Side-chain requirements for a minibinder against a Ligilactobacillus N-acetyltransferase

The target was an N-acetyltransferase from Ligilactobacillus, or possibly one domain of that enzyme.

Target sequence: MEAIWNENELIYQENDEMIANLGFRHFSPSSLYVIERVWVKDDQSLKIKLIQAFIQHFKADDLQIIPLCPEALEFFNHHPEFDSYLAKPLHSI

Starting minibinder, 66 residues: EMNIVYLSAAELRRMSDDELKRHYQRVRRALAKTRAAEGPEDEEYRLIAFANLVGLVYRRQVAAQQ

In silico complex, binder last:
């Protein structure tokens, strides 16, 4: 399995076929990212692997992630050990 | 200005069904205010994600009561 990082996505390939994809957006210059899409062809375990690889790739003391898509929301719901990466609102509402 | 406590999934799971519904409504109202004021796009995404998290926890809590 080969991992390919483009400007706004992480692609997993096997035999030149995309088998998983994570789409994201960066709010530069901060370490604030939106996970917009998580897709797997067949192997559902790749959903977790995509998000973990994303976090490791952009790891920083101030990394903040906005989990916009259902798959990213599920990841943070089941993995409270990653709560420190969850983006918070900028001010009280 | 409303006071919203931003909670982790673990903290939200300790809330009752009614508390979760009220919290969701508060966050949705804040989102509507941000949109009406044409506020920062990153703040809008943060509110959307938090509202969705509260909704997810609520739906799972209701489903577990079957």
């Amino acid at each position: 399995m080969e991992a390919i990082w483009n400007e706004n996505e992480l692609i997993y390939q096997e035999n030149d076929e995309m088998i998983a994809n994570l789409g994201f957006r960066h709010f530069s210059p901060s370490s604030l990212y939106v996970i917009e899409r998580v897709w797997v062809k067949d192997d559902q375990s790749l959903k977790i692997k995509l998000i973990q690889a994303f976090i490791q790739h952009f790891k920083a003391d101030d990394l903040q992630i906005i989990p916009l898509c259902p798959e990213a929301l599920e990841f943070f719901n089941h993995h409270p050990e990653f709560d420190s990466y969850l983006a918070k609102p900028l001010h009280s509402i | 200005e409303m006071n919203i406590v931003y909670l982790s999934a673990a903290e939200l799971r300790r809330m009752s069904d009614d508390e979760l519904k009220r919290h969701y409504q508060r966050v949705r109202r804040a989102l509507a205010k941000t949109r009406a004021a044409e506020g920062p796009e990153d703040e809008e995404y943060r509110l959307i994600a938090f509202a969705n998290l509260v909704g997810l926890v609520y739906r799972r809590q209701v489903a577990a009561q079957q």

The modelled site on the target spanned strand residues (R25, L32, V34, I66, P67), helical residues (L73, E74, F76, N77, H78, D83) and loops carrying F27, L68 and the stretch from L86 to S92. All structures and binding effects described here were computed rather than measured, and they may be mistaken.

Each trial made a pair of swaps in the template, meaning the best design at that point, and was judged against it. Swaps always refer to the binder, and target residues are identified as such.

Trial 1. E41A/E43G removed two acidic side chains from the binder's third helix. Their contacts were unknown, because the starting design could not be placed reliably on the target. The prediction was that, should these swaps be made, recognition of the target would deteriorate. The variant could not be placed either, so no contact explained the decline, although glycine may have destabilised the helix.

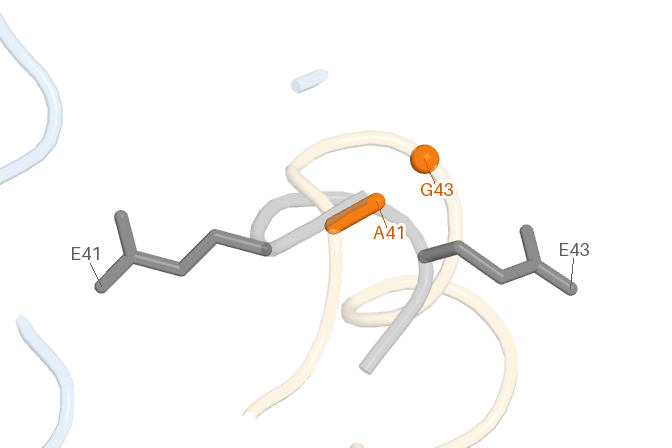
E41A and E43G are shown with old side chains in gray and new ones in orange; target residues, blue in other close-ups, are too distant to be drawn. Dashes in these pictures mark polar contacts in a single prediction; the discussion ignores those that don't recur across predictions.

Trial 2. R13Y/N52V put an aromatic ring in the first helix and a branched nonpolar group in the third, replacing residues with no assignable partners. With the binder so modified, its predicted affinity fell. Its position on the target remained uncertain, leaving the cause unresolved, and the starting design was kept.

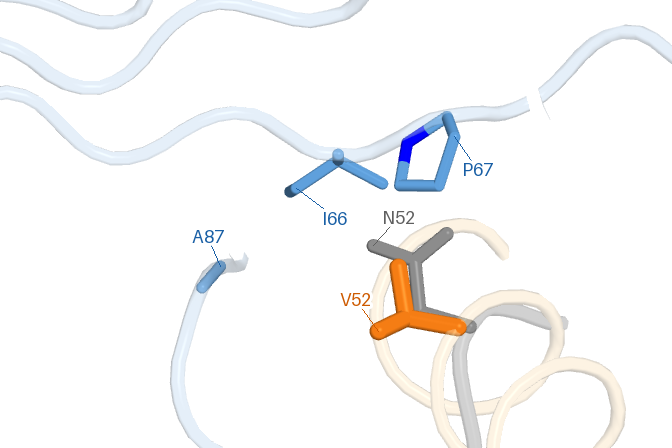
N52V is shown with target I66, P67 and A87, the old binder overlaid on the new pose.

Trial 3. E41D/D42T shortened one acidic side chain in the third helix and neutralised its neighbour, neither having defined contacts. Introducing the pair brought a decline in computed binding. No dependable pose emerged, and the effect of lost reach could not be separated from that of lost charge.

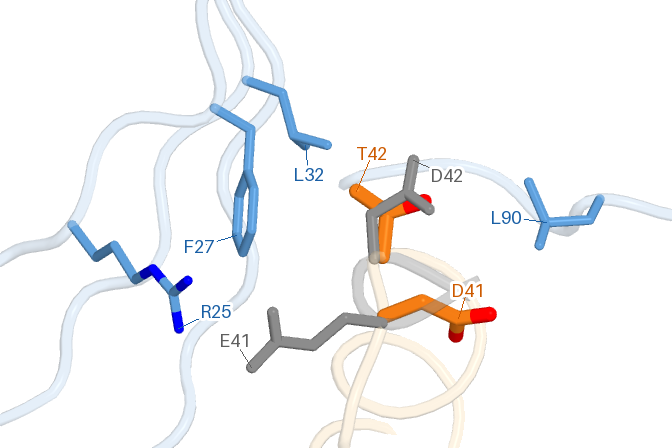
E41D and D42T are shown with target R25, F27, L32 and L90.

Trial 4. R13T/E43Q exchanged two charged residues, again without known partners, for neutral polar ones. In this variant, predicted recognition of the target was about the same. As neither design had a reliable pose, the result said little about what these positions would need in a formed interface. The swaps were not carried forward.

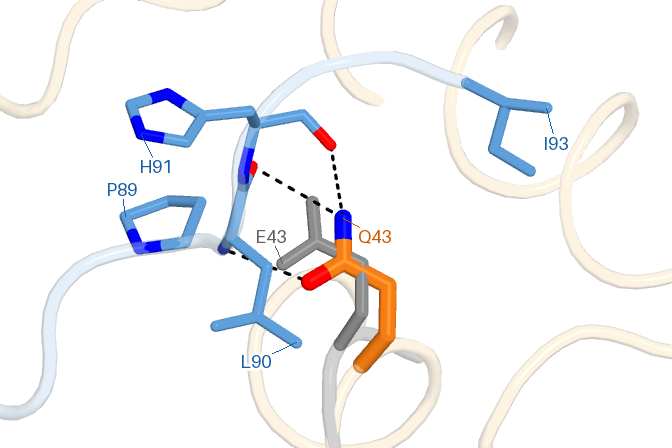
E43Q is shown with target P89, L90, H91 and I93.

Trial 5. E1N/K33A neutralised the side chain at the binder's N terminus and trimmed a lysine in the second helix, neither with established contacts. Should both be changed, the calculation indicated, recognition would improve, and this variant became the template. It could now be placed on the target, yet neither N1 nor A33 made a consistent contact. The benefit was presumably indirect, perhaps through alanine's preference for helices, but could not be assigned to either swap.

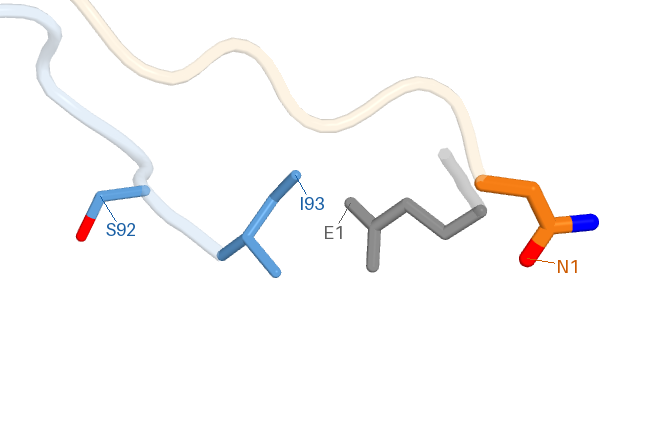
E1N is shown with target S92 and I93.

Trial 6. Y6E/R46M altered a loop tyrosine that lay against target K88 and P89, together with an arginine in the third helix. That arginine rested on target L32, I66, A87 and K88 and hydrogen-bonded to Q64 and the K88 backbone. Through these swaps, modelled affinity fell sharply. The variant had no reliable pose. Methionine could not reproduce arginine's hydrogen bonds, and glutamate offered no ring to lay against proline, so either loss may have contributed.

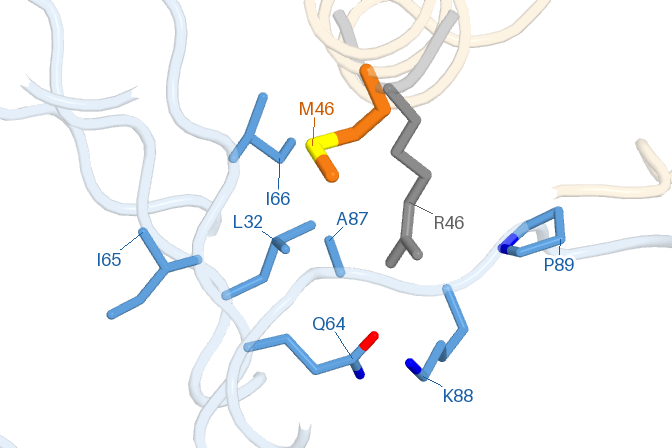
R46M is overlaid on the template pose beside target L32, Q64, I66, A87 and K88.

Trial 7. K21M/Y45I replaced a second-helix lysine that had no lasting contact and a third-helix tyrosine seated on target F27, I66 and L68. Introducing them gave weaker predicted binding. The variant could not be positioned with confidence. Isoleucine branches close to the backbone and may have suited the helix or this hydrophobic patch poorly, although an indirect cost of K21M was also possible.

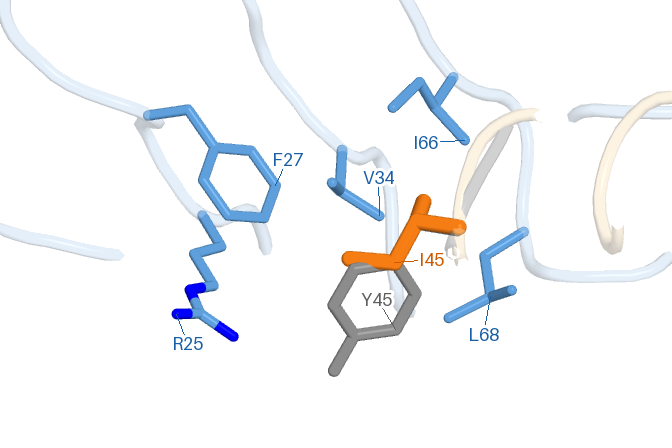
Y45I is overlaid on the template pose beside target F27, V34, I66 and L68.

Trial 8. R46F/R60H changed two arginines of the third helix. R46 linked the target's L32 and I66 to its K88 backbone, while R60 formed a salt bridge with target E74 and a hydrogen bond with H78. In this variant, computed recognition was poorer. Its pose was uncertain, plausibly because phenylalanine donates no side-chain hydrogen bond and the shorter, mostly neutral histidine is a weak partner for glutamate.

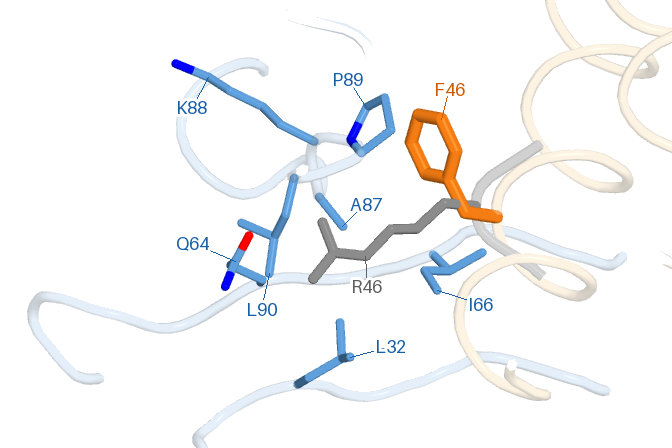
R46F is shown with target L32, Q64, I66, K88 and P89.

Trial 9. Y6V/A9Y took the ring away from target K88 and P89 and enlarged a first-helix alanine that only grazed target F76 and N77. Were these swaps made, recognition was expected to deteriorate greatly. No trustworthy contacts remained to examine. Valine may have covered the proline too sparsely, and tyrosine may have crowded a space suited to a methyl group.

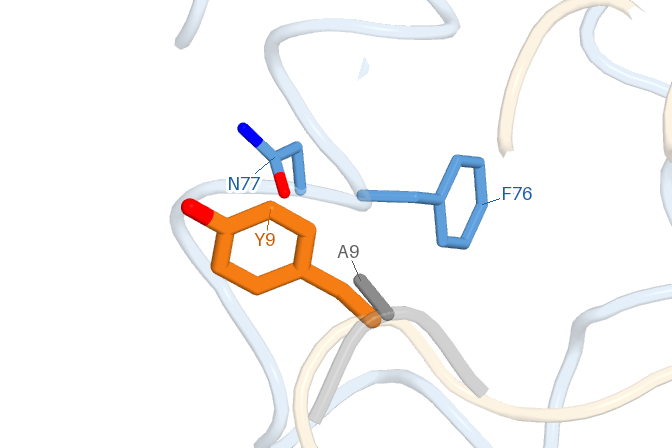
A9Y is overlaid on the template pose beside target F76 and N77.

Trial 10. E43F/R60F placed phenylalanine where glutamate had leaned on target L90 and where arginine had engaged target E74 and H78. With this modification, predicted affinity dropped steeply. The binder no longer had a well-defined position. Loss of the salt bridge was a likely contributor, and offering the target's leucine a more hydrophobic neighbour evidently did not compensate.

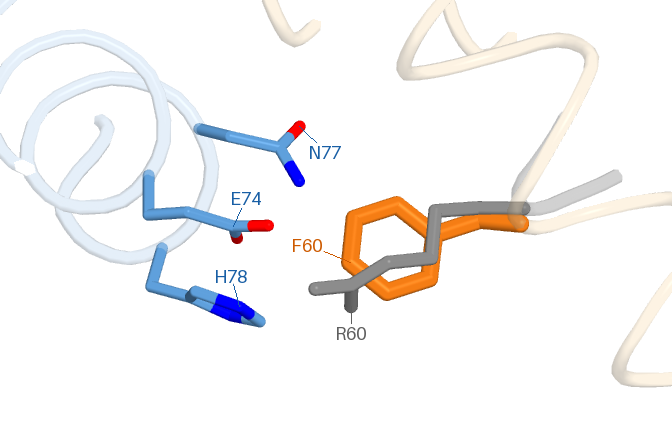
R60F is overlaid on the template pose beside target E74, N77 and H78.

Trial 11. R13L/L56K changed two residues that converged on target N77. R13 hydrogen-bonded to its side chain and backbone, and L56, in the third helix, nestled against it and target L73 and E74. Introducing the pair produced a large decline in modelled binding. No reliable pose was found. Leucine could not supply the hydrogen bonds, and the cost of partly burying lysine may have outweighed any attraction to target E74.

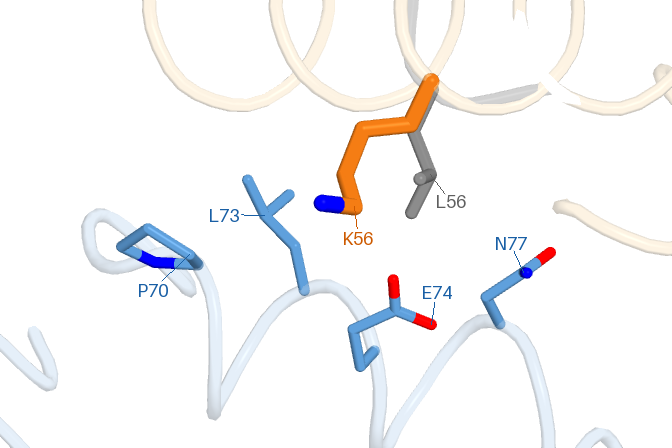
L56K is overlaid on the template pose beside target P70, L73, E74 and N77.

Trial 12. R13Q/Y45I shortened the hydrogen-bond donor to target N77 and again replaced the tyrosine over target F27, I66 and L68. In this variant, recognition was predicted to be poorer. Its contacts could not be established. Y45I had now accompanied a decline with two different partners, which cast suspicion on isoleucine without isolating its effect.

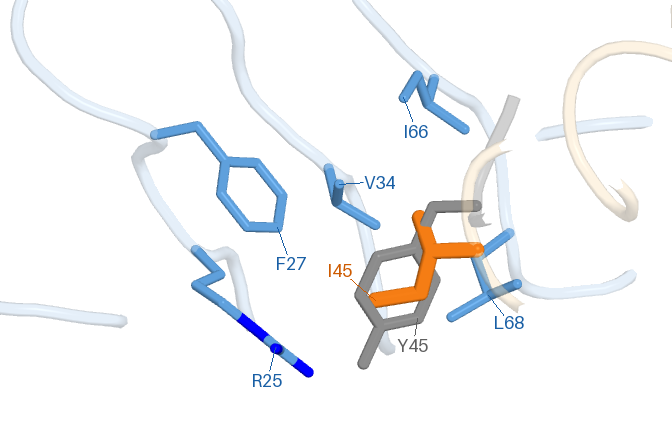
Y45I is shown with target R25, F27, V34, I66 and L68.

Trial 13. A9E/E41M added a charge where alanine brushed target F76 and N77, and removed one where glutamate paired with target R25 and lay against F27. Should the two be made together, the prediction ran, recognition would deteriorate. The pose became uncertain. Methionine might still have met the phenylalanine but could form no salt bridge, and glutamate may have been too large for position 9.

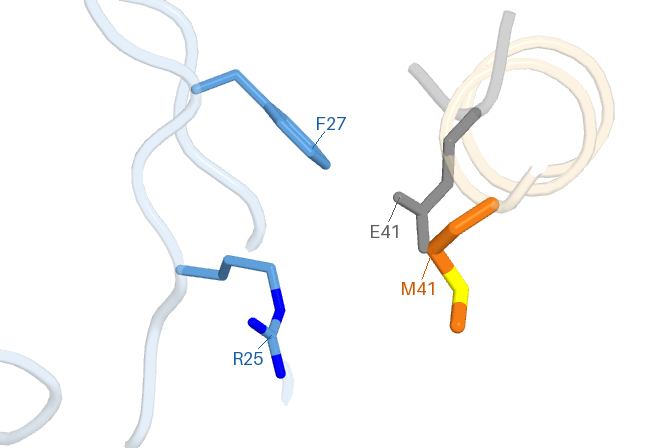
E41M is shown with target R25 and F27.

Trial 14. R13K/E43K preserved the positive charge facing target N77 and reversed the charge resting on target L90. Through this pair, computed affinity fell a long way. The variant could not be placed reliably. Lysine lacks arginine's forked set of hydrogen-bond donors and may have failed to hold both parts of the asparagine, while K43 may have been repelled by the binder's own R46, one turn away.

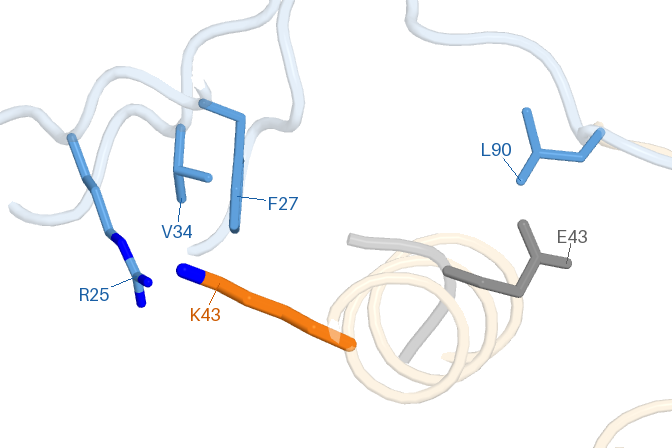
E43K is overlaid on the template pose beside target R25, F27, V34 and L90.

Trial 15. S8A/L56I removed a loop hydroxyl that hydrogen-bonded to target D83 and moved the branch point of the side chain against target L73, E74 and N77. Introducing these swaps led to a decline in expected binding. With no dependable pose, the missing hydrogen bond and the altered shape both remained plausible causes.

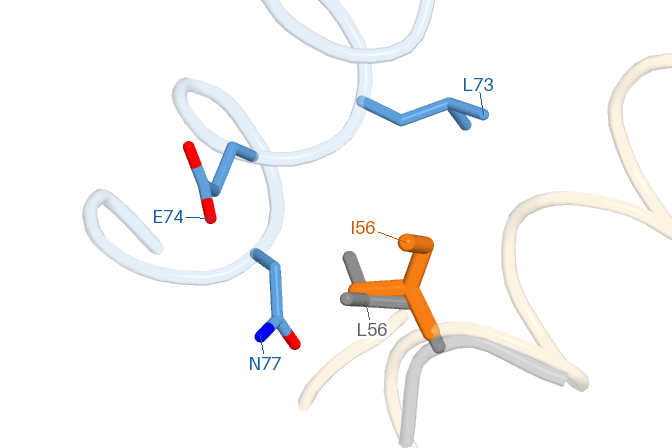
L56I is shown with target L73, E74 and N77.

Trial 16. Y45L/F50Y exchanged the tyrosine on target F27, I66 and L68 for leucine and added a hydroxyl to a third-helix phenylalanine that had no regular partner. In this variant, predicted recognition was far better, and it became the template. L45 kept the same hydrophobic neighbours and Y50 came to rest on target P89, while the binder's R46 lost its hydrogen bond to target Q64. Leucine may have fitted the patch better than tyrosine or isoleucine, and the new contact between ring and proline may have secured the target's loop. Neither swap was tested alone, so the gain belonged to the pair.

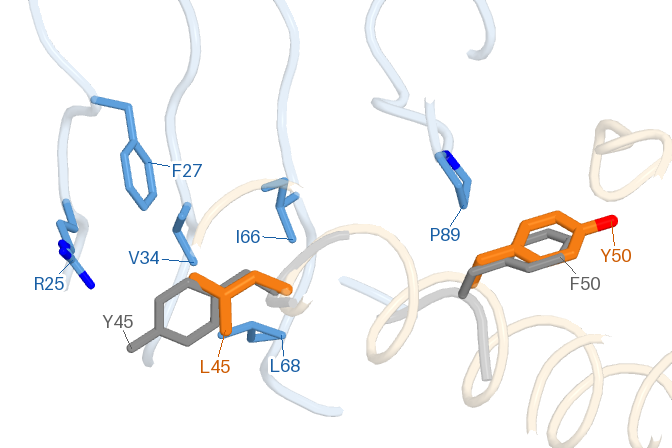
Y45L and F50Y are shown with target F27, V34, I66, L68 and P89.

Trial 17. A30T/R46L altered a second-helix alanine with no persistent contact and the arginine that now lay among target L32, I66, K88, P89 and L90, still bonded to the K88 backbone. Should these swaps be made, recognition was predicted to deteriorate severely. The pose was no longer well defined. Like methionine and phenylalanine, leucine offered nonpolar surface without the hydrogen bond, suggesting that the position needed both, though threonine may also have weakened the second helix.

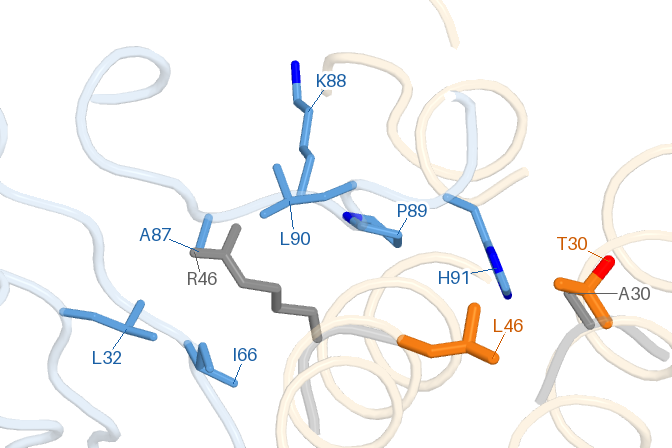
R46L and A30T are overlaid on the template pose with target L32, I66, K88, P89 and L90.

Trial 18. A9L/E41D enlarged the alanine that skimmed target F76, N77 and D83 and shortened the glutamate that met target R25 and F27. With the binder thus changed, its modelled affinity fell heavily. New contacts could not be assigned. Aspartate may have been too short to serve both partners, consistent with its appearance in trial 3, and leucine may have been too bulky for position 9.

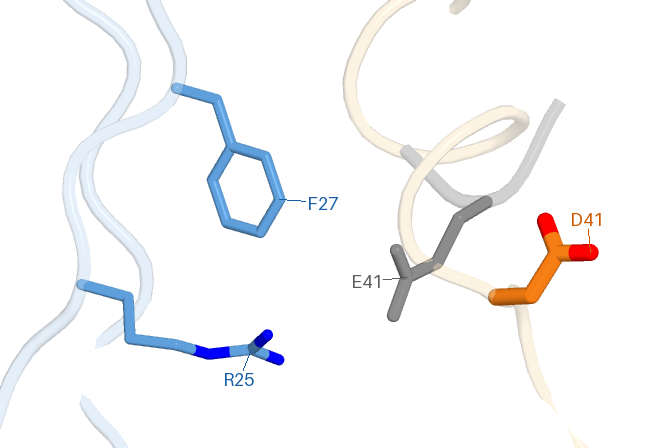
E41D is shown with target R25 and F27.

The best design overall was that of trial 16, which carried E1N/K33A/Y45L/F50Y. It had a confidently modelled interface and was predicted to bind far better than the starting design.

Final sequence: NMNIVYLSAAELRRMSDDELKRHYQRVRRALAATRAAEGPEDEELRLIAYANLVGLVYRRQVAAQQ

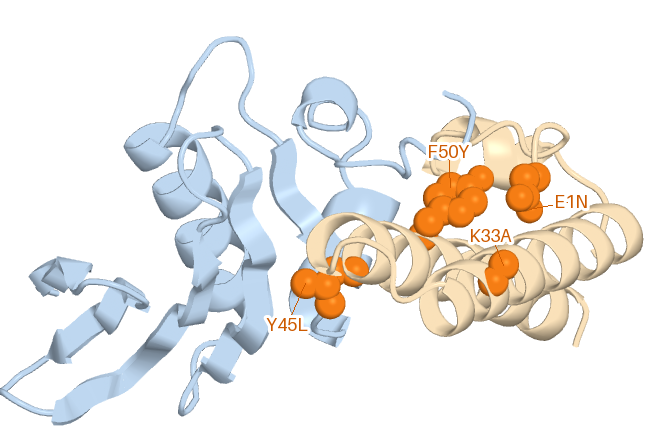
The final complex is shown with the target in pale blue, the binder in pale orange and the side chains changed by E1N/K33A/Y45L/F50Y as orange spheres.

The predictions favored a binder whose third helix laid nonpolar side chains across the site between two salt bridges. Binder L45 covered target F27, I66 and L68; binder I48 and A49 met target L68 and P67, respectively; and binder N52, L53 and L56 gathered around target L73. At the ends, the preferred residues were a full-length glutamate at 41 for target R25 and an arginine at 60 for target E74. The target's loop from K88 to H91 was best served by arginine at 46 and glutamate at 43, both hydrogen-bonded to its backbone, and by tyrosines at 6 and 50 against its proline. From the first helix, arginine at 13 held target N77, with a small alanine at 9 nearby.

Because the swaps came in pairs, each single-position preference remained an inference. The predictions nevertheless argued against nonpolar replacements for binder R46, larger residues at 9, a shortened or neutral side chain at 41, and loss of the ring at 6 or the charge at 60. Once a pose had formed, they also disfavored the replacements tried at 13 and 43. At 45 and 56, the designs with leucine were predicted to bind better than those with isoleucine, suggesting that this target's hydrophobic surfaces called for a particular shape as well as a nonpolar side chain.